Designing a minibinder against small ribosomal subunit protein uS9

The site on small ribosomal subunit protein uS9 posed a problem of mixed chemistry. Its largely helical surface set aromatic and aliphatic side chains among amides and charged groups, so a binder had to cover nonpolar patches without leaving the neighboring polar atoms short of partners. All structures and binding effects described here were predicted by computation, and none was measured.

Target sequence: MERIHATGRRKKSIARLFISKGKSEININSKSFEEYFPTAVSQFKLLQPLNLTNNLDQYSININVVGGGVNGQVEAIRLALAKALCVLNEENRKILKPDGLLTRDSRNVERKKYGRKKARKKFQFSKR

Starting binder, 82 residues: HELKEVLIAIAKQLIRLAPDEESREEFRRVLRKIKGSSPDDYYDIVRELASMLIRAAESDKNAGLIKFQLKILLRILEELRQ

Predicted structure:
Amino acid sequence: MERIHATGRRKKSIARLFISKGKSEININSKSFEEYFPTAVSQFKLLQPLNLTNNLDQYSININVVGGGVNGQVEAIRLALAKALCVLNEENRKILKPDGLLTRDSRNVERKKYGRKKARKKFQFSKR
Amino acid sequence: HELKEVLIAIAKQLIRLAPDEESREEFRRVLRKIKGSSPDDYYDIVRELASMLIRAAESDKNAGLIKFQLKILLRILEELRQ
Repeated sequence: MERIHATGRRKKSIARLFISKGKSEININSKSFEEYFPTAVSQFKLLQPLNLTNNLDQYSININVVGGGVNGQVEAIRLALAKALCVLNEENRKILKPDGLLTRDSRNVERKKYGRKKARKKFQFSKR
Repeated sequence: HELKEVLIAIAKQLIRLAPDEESREEFRRVLRKIKGSSPDDYYDIVRELASMLIRAAESDKNAGLIKFQLKILLRILEELRQ
């Protein structure tokens, strides 16, 4: 395999990711990922798909990300990376899907549509 | 809050990849503690997770994944002390 392209979206963030064989590195907007996201939290989230599938330090990964804030960008990249890893090896889906790394969270399940106008005034969240 | 969500994610990953059922139950207990926590609790929770991972690292099963999680937790601890 020479080069795989994947995209991911989270909130207002859009990530385009290219993964290929070669020198092991991860670059984001022409900077190293450590320079672009310096906190441990951001780096953890960014690397989750690679770590879970034992693919750390195996690929050259180049990312262009735009829009949104830090968390949205990290999550958009994480989704794009998870998708790319599934293209590389479909068995990775078994590892990535249960942790929610292959879906955009909740797909706008907020009440953006007219839902149940006569639903109870509020959902009692703590009943369970 | 971003740190609480990361702690939840770490605990869930560790539950799934735990080397034995005893470790898995310990991680489940910690996950419940994280879900009910507030920012004042985070330092102690991160310390507890790190301690559990150090003990688990003696197993060579999933040692690489455990070392990655531990490295992240130790950096978070340092950030919280600042």

The binder faced the target with helices 1 and 4. Its V6, A9, I10, F68 and I72 gathered around target F44, while its E2 and R16 formed salt bridges with target K45 and D99, respectively. Each step was made on, and compared with, the best design so far, called the working design.

Step 1. I10F gave a far poorer predicted binder. In helix 1, the isoleucine had rested against target F44, and with phenylalanine the binder could not be placed reliably. Two aromatic rings can pair well, but here there was probably too little room for the second.

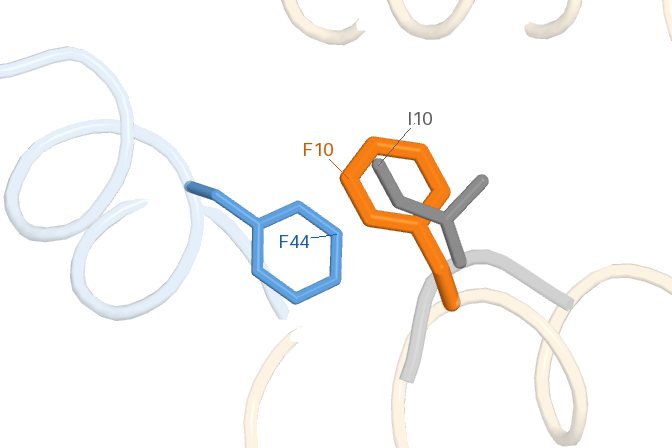
Binder change I10F beside target F44, with the old side chain in gray, the new one in orange and the target in blue. Here and below, any dashes link polar atoms that lie close in one sampled model; the text counts only contacts that most of the models share.

Step 2. V6Q also scored far below the starting design. This helix 1 valine had touched target V41, F44 and K45, whereas the variant had no dependable binding arrangement. A long, flexible amide may have been a poor fit for a space that suited a short, branched side chain.

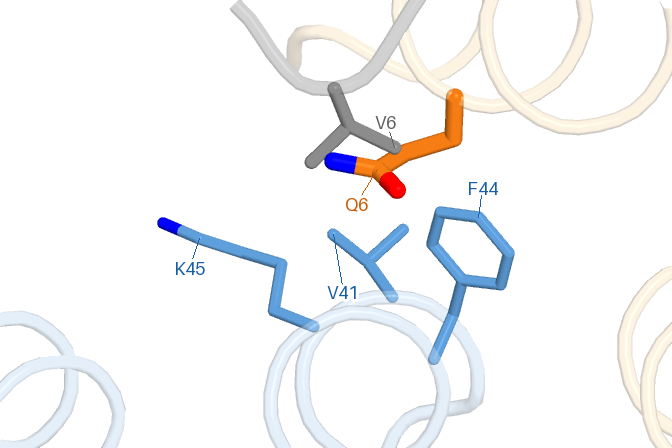
Binder change V6Q with target V41, F44 and K45.

Step 3. I76M scored about level with the starting design and was not kept. Both isoleucine and methionine at this helix 4 position only grazed target A40 and V41, so exchanging one nonpolar shape for another apparently altered little.

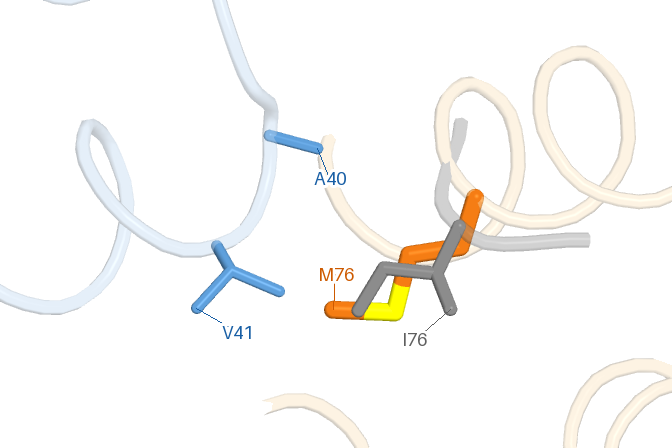
Binder change I76M near target A40 and V41.

Step 4. R75M made a better predicted binder, which became the working design. The helix 4 arginine had touched target A40 and hydrogen-bonded to target Q43 and the backbone of P38. Methionine gave up those bonds and lay against target T39, A40 and Q43, perhaps covering the patch without the cost of stripping water from a charge. Elsewhere, binder K71 gained a salt bridge to target E34, binder Q13 a hydrogen bond to target N51, and binder E2 a contact with target V41, while binder L65 lost touch with target N51.

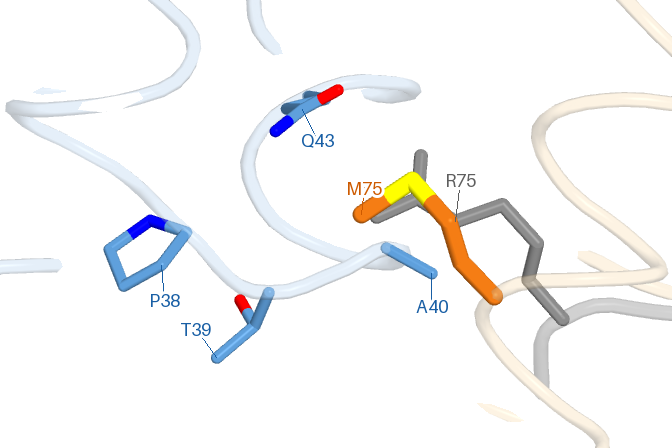
Binder change R75M with target P38, T39, A40 and Q43.

Step 5. E79K scored below the working design. The helix 4 glutamate had hydrogen-bonded to the backbone of target A40, but lysine found no lasting partner. Lysine cannot accept a hydrogen bond as a carboxylate does, which plausibly explained the decline. Target N51 also lost its bond to binder Q13 and gained contacts with binder L65 and Q69.

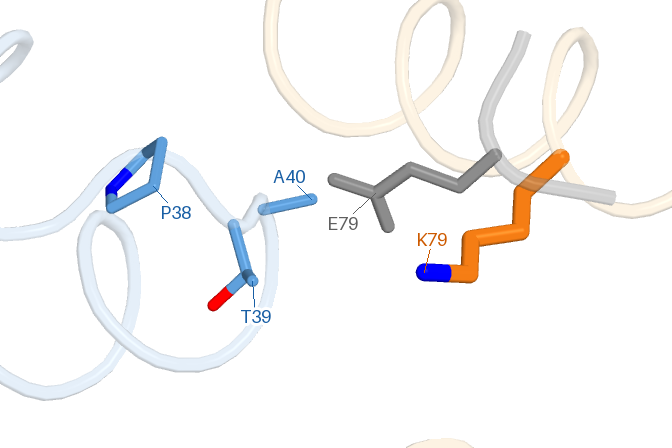
Binder change E79K near target P38, T39 and A40.

Step 6. With V6W, the design was a far poorer predicted binder. Valine had fitted against target V41 and F44, and tryptophan left the complex without a trustworthy model. Since both a polar and an aromatic replacement had now fared badly, size seemed the likely problem.

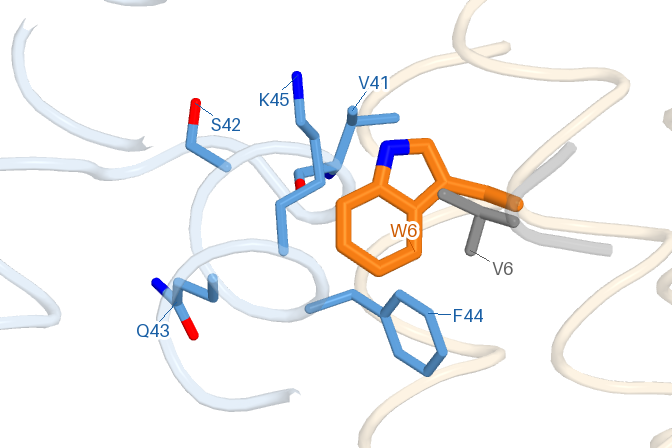
Binder change V6W, overlaid on the earlier design's pose, with target V41, S42, Q43, F44 and K45.

Step 7. L49M scored far above the working design and was carried forward with R75M. Neither leucine nor methionine at this helix 3 position made sustained contact with the target. Target N51 exchanged its hydrogen bond with binder Q13 for one with binder Q69, but the contacts did not explain so large a gain. An adjustment in the packing of the binder's own helices was one possibility.

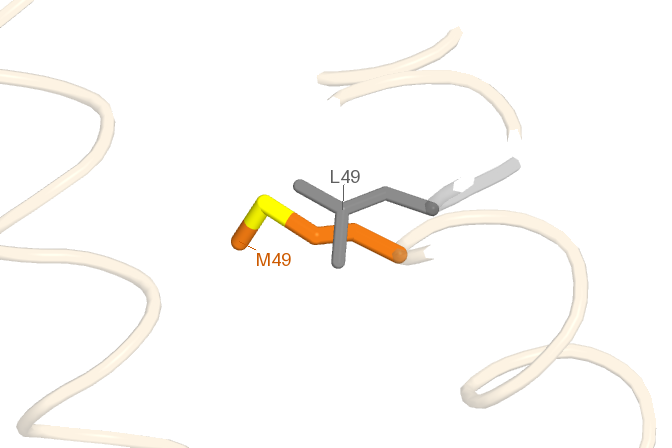
Binder change L49M, with no target residue near enough to be drawn.

Step 8. G64A was neither a better nor a poorer predicted binder, and glycine stayed. The added methyl group in helix 4 brushed target L56 and D57, where glycine had made no regular contact, and binder M75 picked up a contact with target T39. These additions were presumably too marginal to matter.

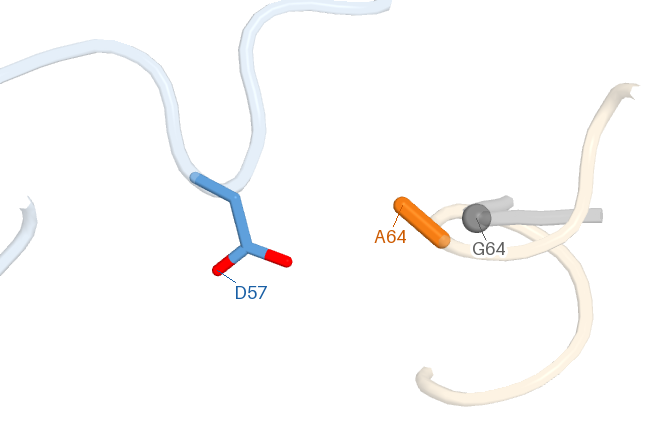
Binder change G64A near target D57.

Step 9. R16Q yielded a poorer predicted binder. In the working design this helix 1 arginine only skimmed target L52, and glutamine held no contact of its own. The bond from binder Q69 to target N51 also disappeared. Losing a positive charge that had paired with target D99 in the starting design may have contributed, although that salt bridge was not evident just before this step.

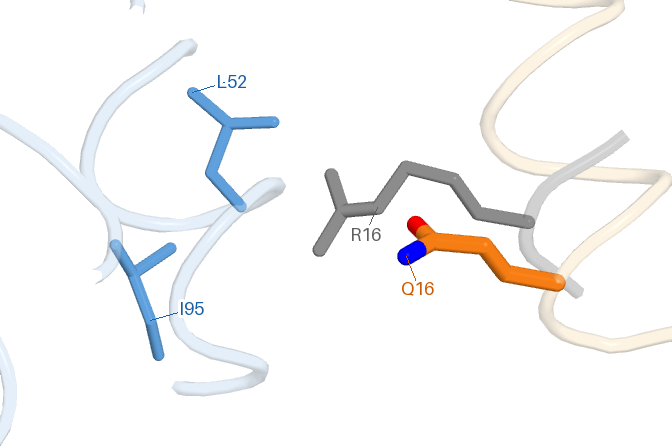
Binder change R16Q with target L52 and I95.

Step 10. E2K, L65Q and I76T together scored far below the working design. In the binder's opening loop, E2 had touched target V41 and paired with target K45, whereas lysine put two positive charges close together. In helix 4, Q65 kept leucine's contact with target N54 and added a bond to the backbone of target N51, while T76 scarcely reached target A40, which isoleucine had covered. Binder Q13 also replaced Q69 as a partner of target N51. Charge repulsion and lost packing were both plausible causes, but no change was tested alone.

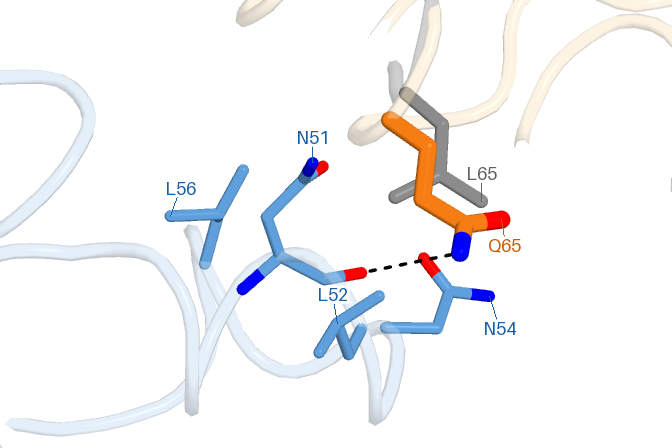
Binder change L65Q with target N51, L52, N54 and L56.

Step 11. Q69W produced a far poorer predicted binder. The helix 4 glutamine had hydrogen-bonded to target N51, and with tryptophan the binder's position became uncertain. The rigid indole was probably too bulky for the place the amide had occupied.

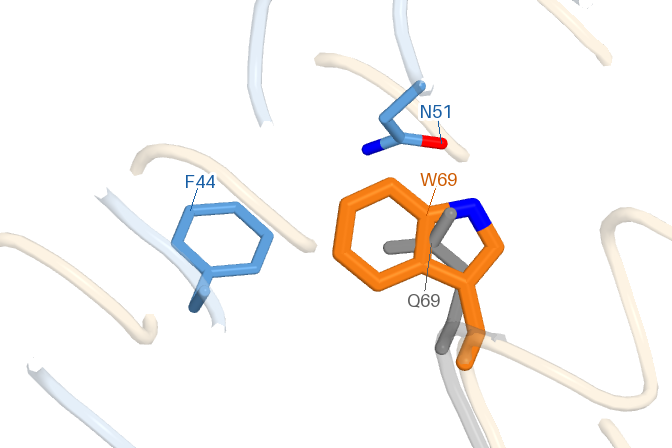
Binder change Q69W, overlaid on the earlier design's pose, with target F44 and N51.

Step 12. Q69E scored about the same as the working design and was not adopted. Glutamate, nearly identical to glutamine in shape, preserved the hydrogen bond to target N51. This suggested that modest size and hydrogen bonding mattered more here than charge.

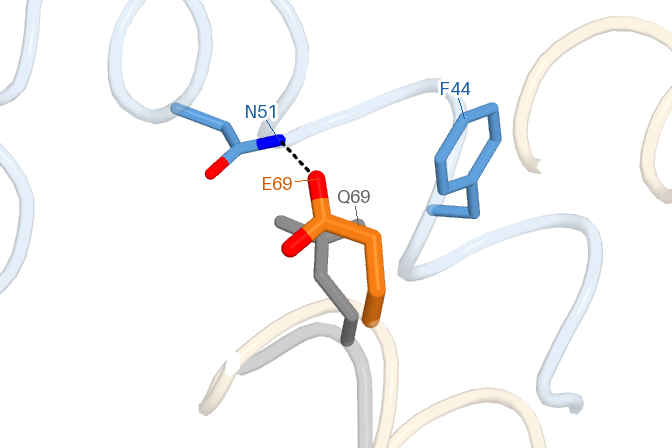
Binder change Q69E with target F44 and N51.

Step 13. The combination of L3M, A9S and K71H was a far poorer predicted binder. In helix 1, M3 met target V41 more fully than leucine had, and S9 kept alanine's contact with target F44 but brought a hydroxyl toward that nonpolar ring. In helix 4, H71 traded the salt bridge with target E34 for a hydrogen bond to target Q43, and binder M75 reached target T39. The added polarity or the lost ion pair could have been costly, but their effects could not be separated.

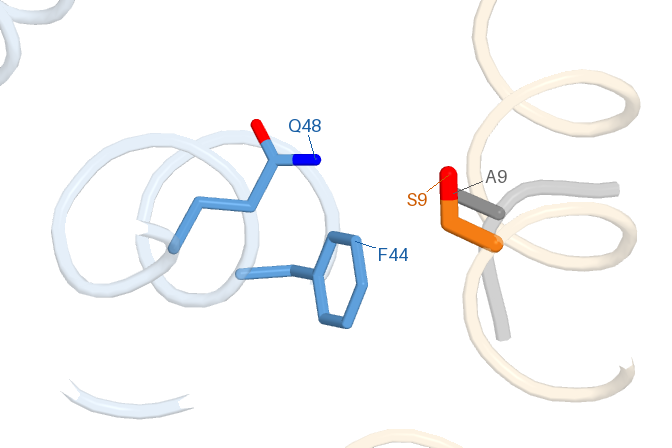
Binder change A9S with target F44 and Q48.

Step 14. D60P scored on a par with the working design and was left out. Neither aspartate nor proline in this binder loop engaged the target, and the stiffer backbone appeared to be tolerated. New contacts from binder Q13 to target N51 and from binder M75 to target T39 brought no clear benefit.

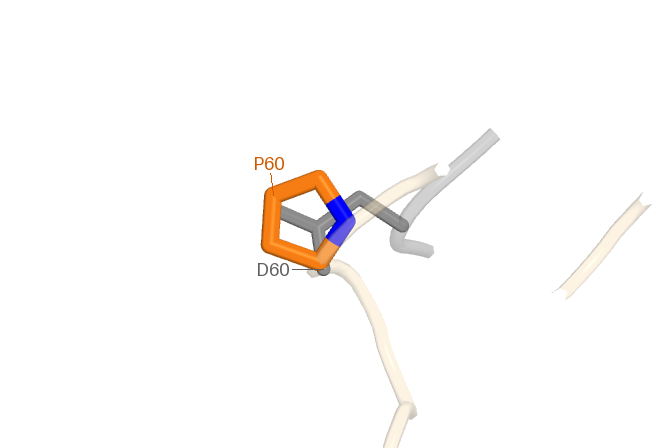
Binder change D60P, with no target residue near enough to be drawn.

Step 15. I72V scored far below the working design. The helix 4 isoleucine had spanned target Q43 and F44, but valine reached only F44. Although binder M75 gained contact with target T39, removing a single methylene group probably left a gap in the middle of the interface.

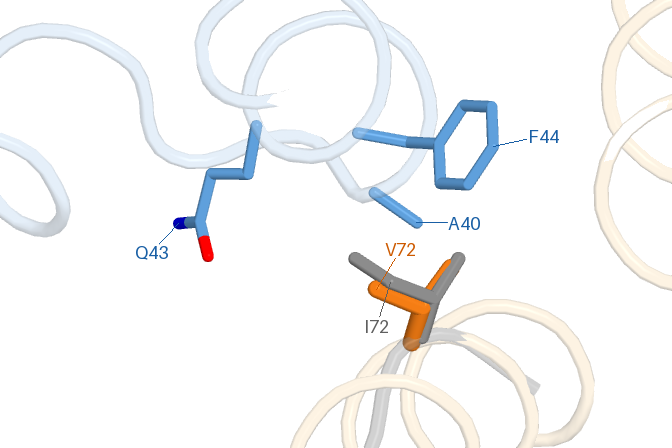
Binder change I72V with target A40, Q43 and F44.

Step 16. L3Y, L65Q and Q69N together gave a better predicted binder, and all three were kept. Binder Y3 settled against target V41, which leucine had hardly reached. Binder Q65 stayed against target N54 and added a hydrogen bond to the backbone of target N51. The shorter N69 retained the bond to that same asparagine, and binder Q13 joined in. Fuller nonpolar cover and this network of amides may both have helped, though the credit belonged to the set. The presence of L65Q here hinted that it was not the main fault in step 10.

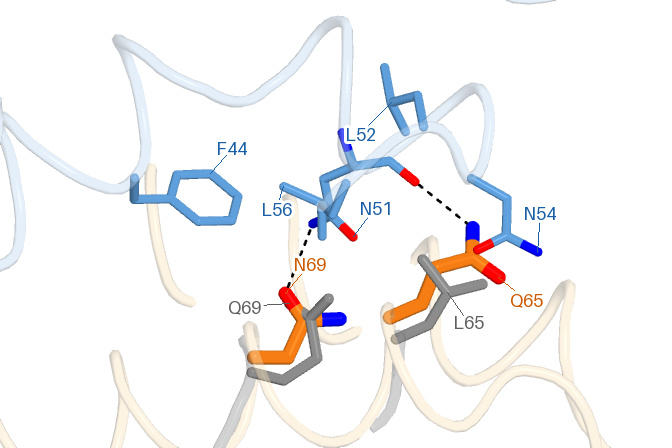
Binder changes L65Q and Q69N with target F44, N51, L52, N54 and L56.

Step 17. V6T scored about even with the new working design, so valine remained. Threonine stayed against target F44 but lost target V41, and binder Q13 lost its bond to the backbone of target N51. Because threonine is polar yet shaped like valine, the result supported the inference that glutamine and tryptophan had been too large.

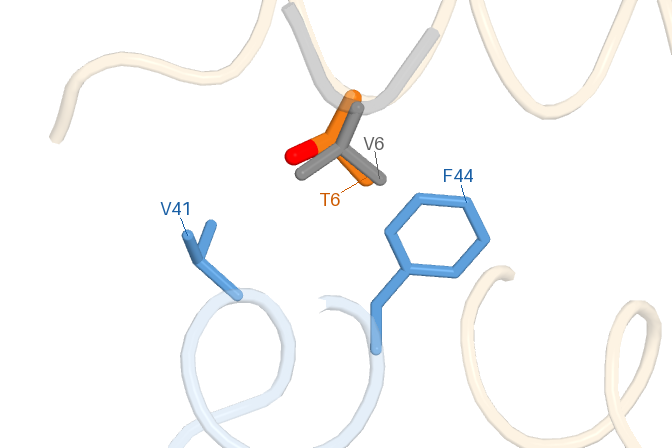
Binder change V6T with target V41 and F44.

The best design overall came from step 16 and carried L3Y, L49M, L65Q, Q69N and R75M. It was a far better predicted binder than the starting design, and its interface was modelled with confidence.

Final sequence: HEYKEVLIAIAKQLIRLAPDEESREEFRRVLRKIKGSSPDDYYDIVREMASMLIRAAESDKNAGQIKFNLKILLMILEELRQ

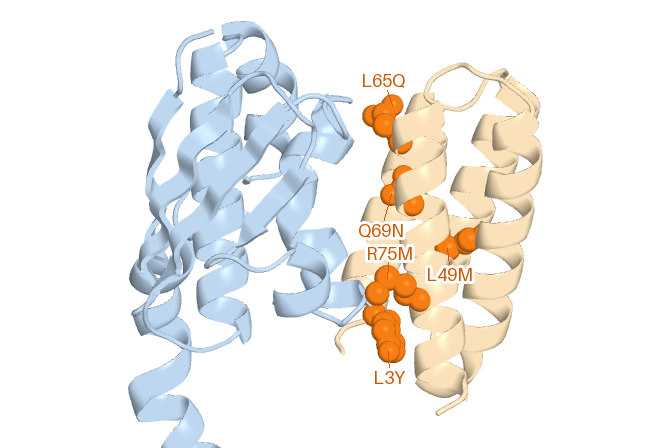
The final complex, with the target in pale blue, the binder in pale orange and the side chains that differ from the start as orange spheres.

For this target, the predictions favored a closely fitted nonpolar center around target F44, built from binder V6, A9, I10, F68 and I72. Position 6 called for a small, branched side chain, and isoleucine was preferred to phenylalanine at 10 and to valine at 72. Binder F68 also covered target L47, N51 and L56, but was never varied. Beside this center, the favored design placed methionine at 75 over target A40 and Q43, and tyrosine at 3 against target V41. Away from the interface, methionine was strongly favored at binder position 49, for reasons the contacts did not reveal.

At the polar rim, the predictions favored modestly sized hydrogen-bonding side chains at binder positions 13, 65 and 69 around target N51, and an acceptor such as glutamate at 79 for the backbone of target A40. The best design also kept positive charges at 16 and 71, opposite target D99 and E34. The predictions argued against extra bulk at binder positions 6, 10 and 69, a shorter side chain at 72, glutamine at 16 and lysine at 79. Less certainly, because the evidence came from combined changes, they also discouraged a positive charge beside target K45 and the loss of the salt bridge to target E34.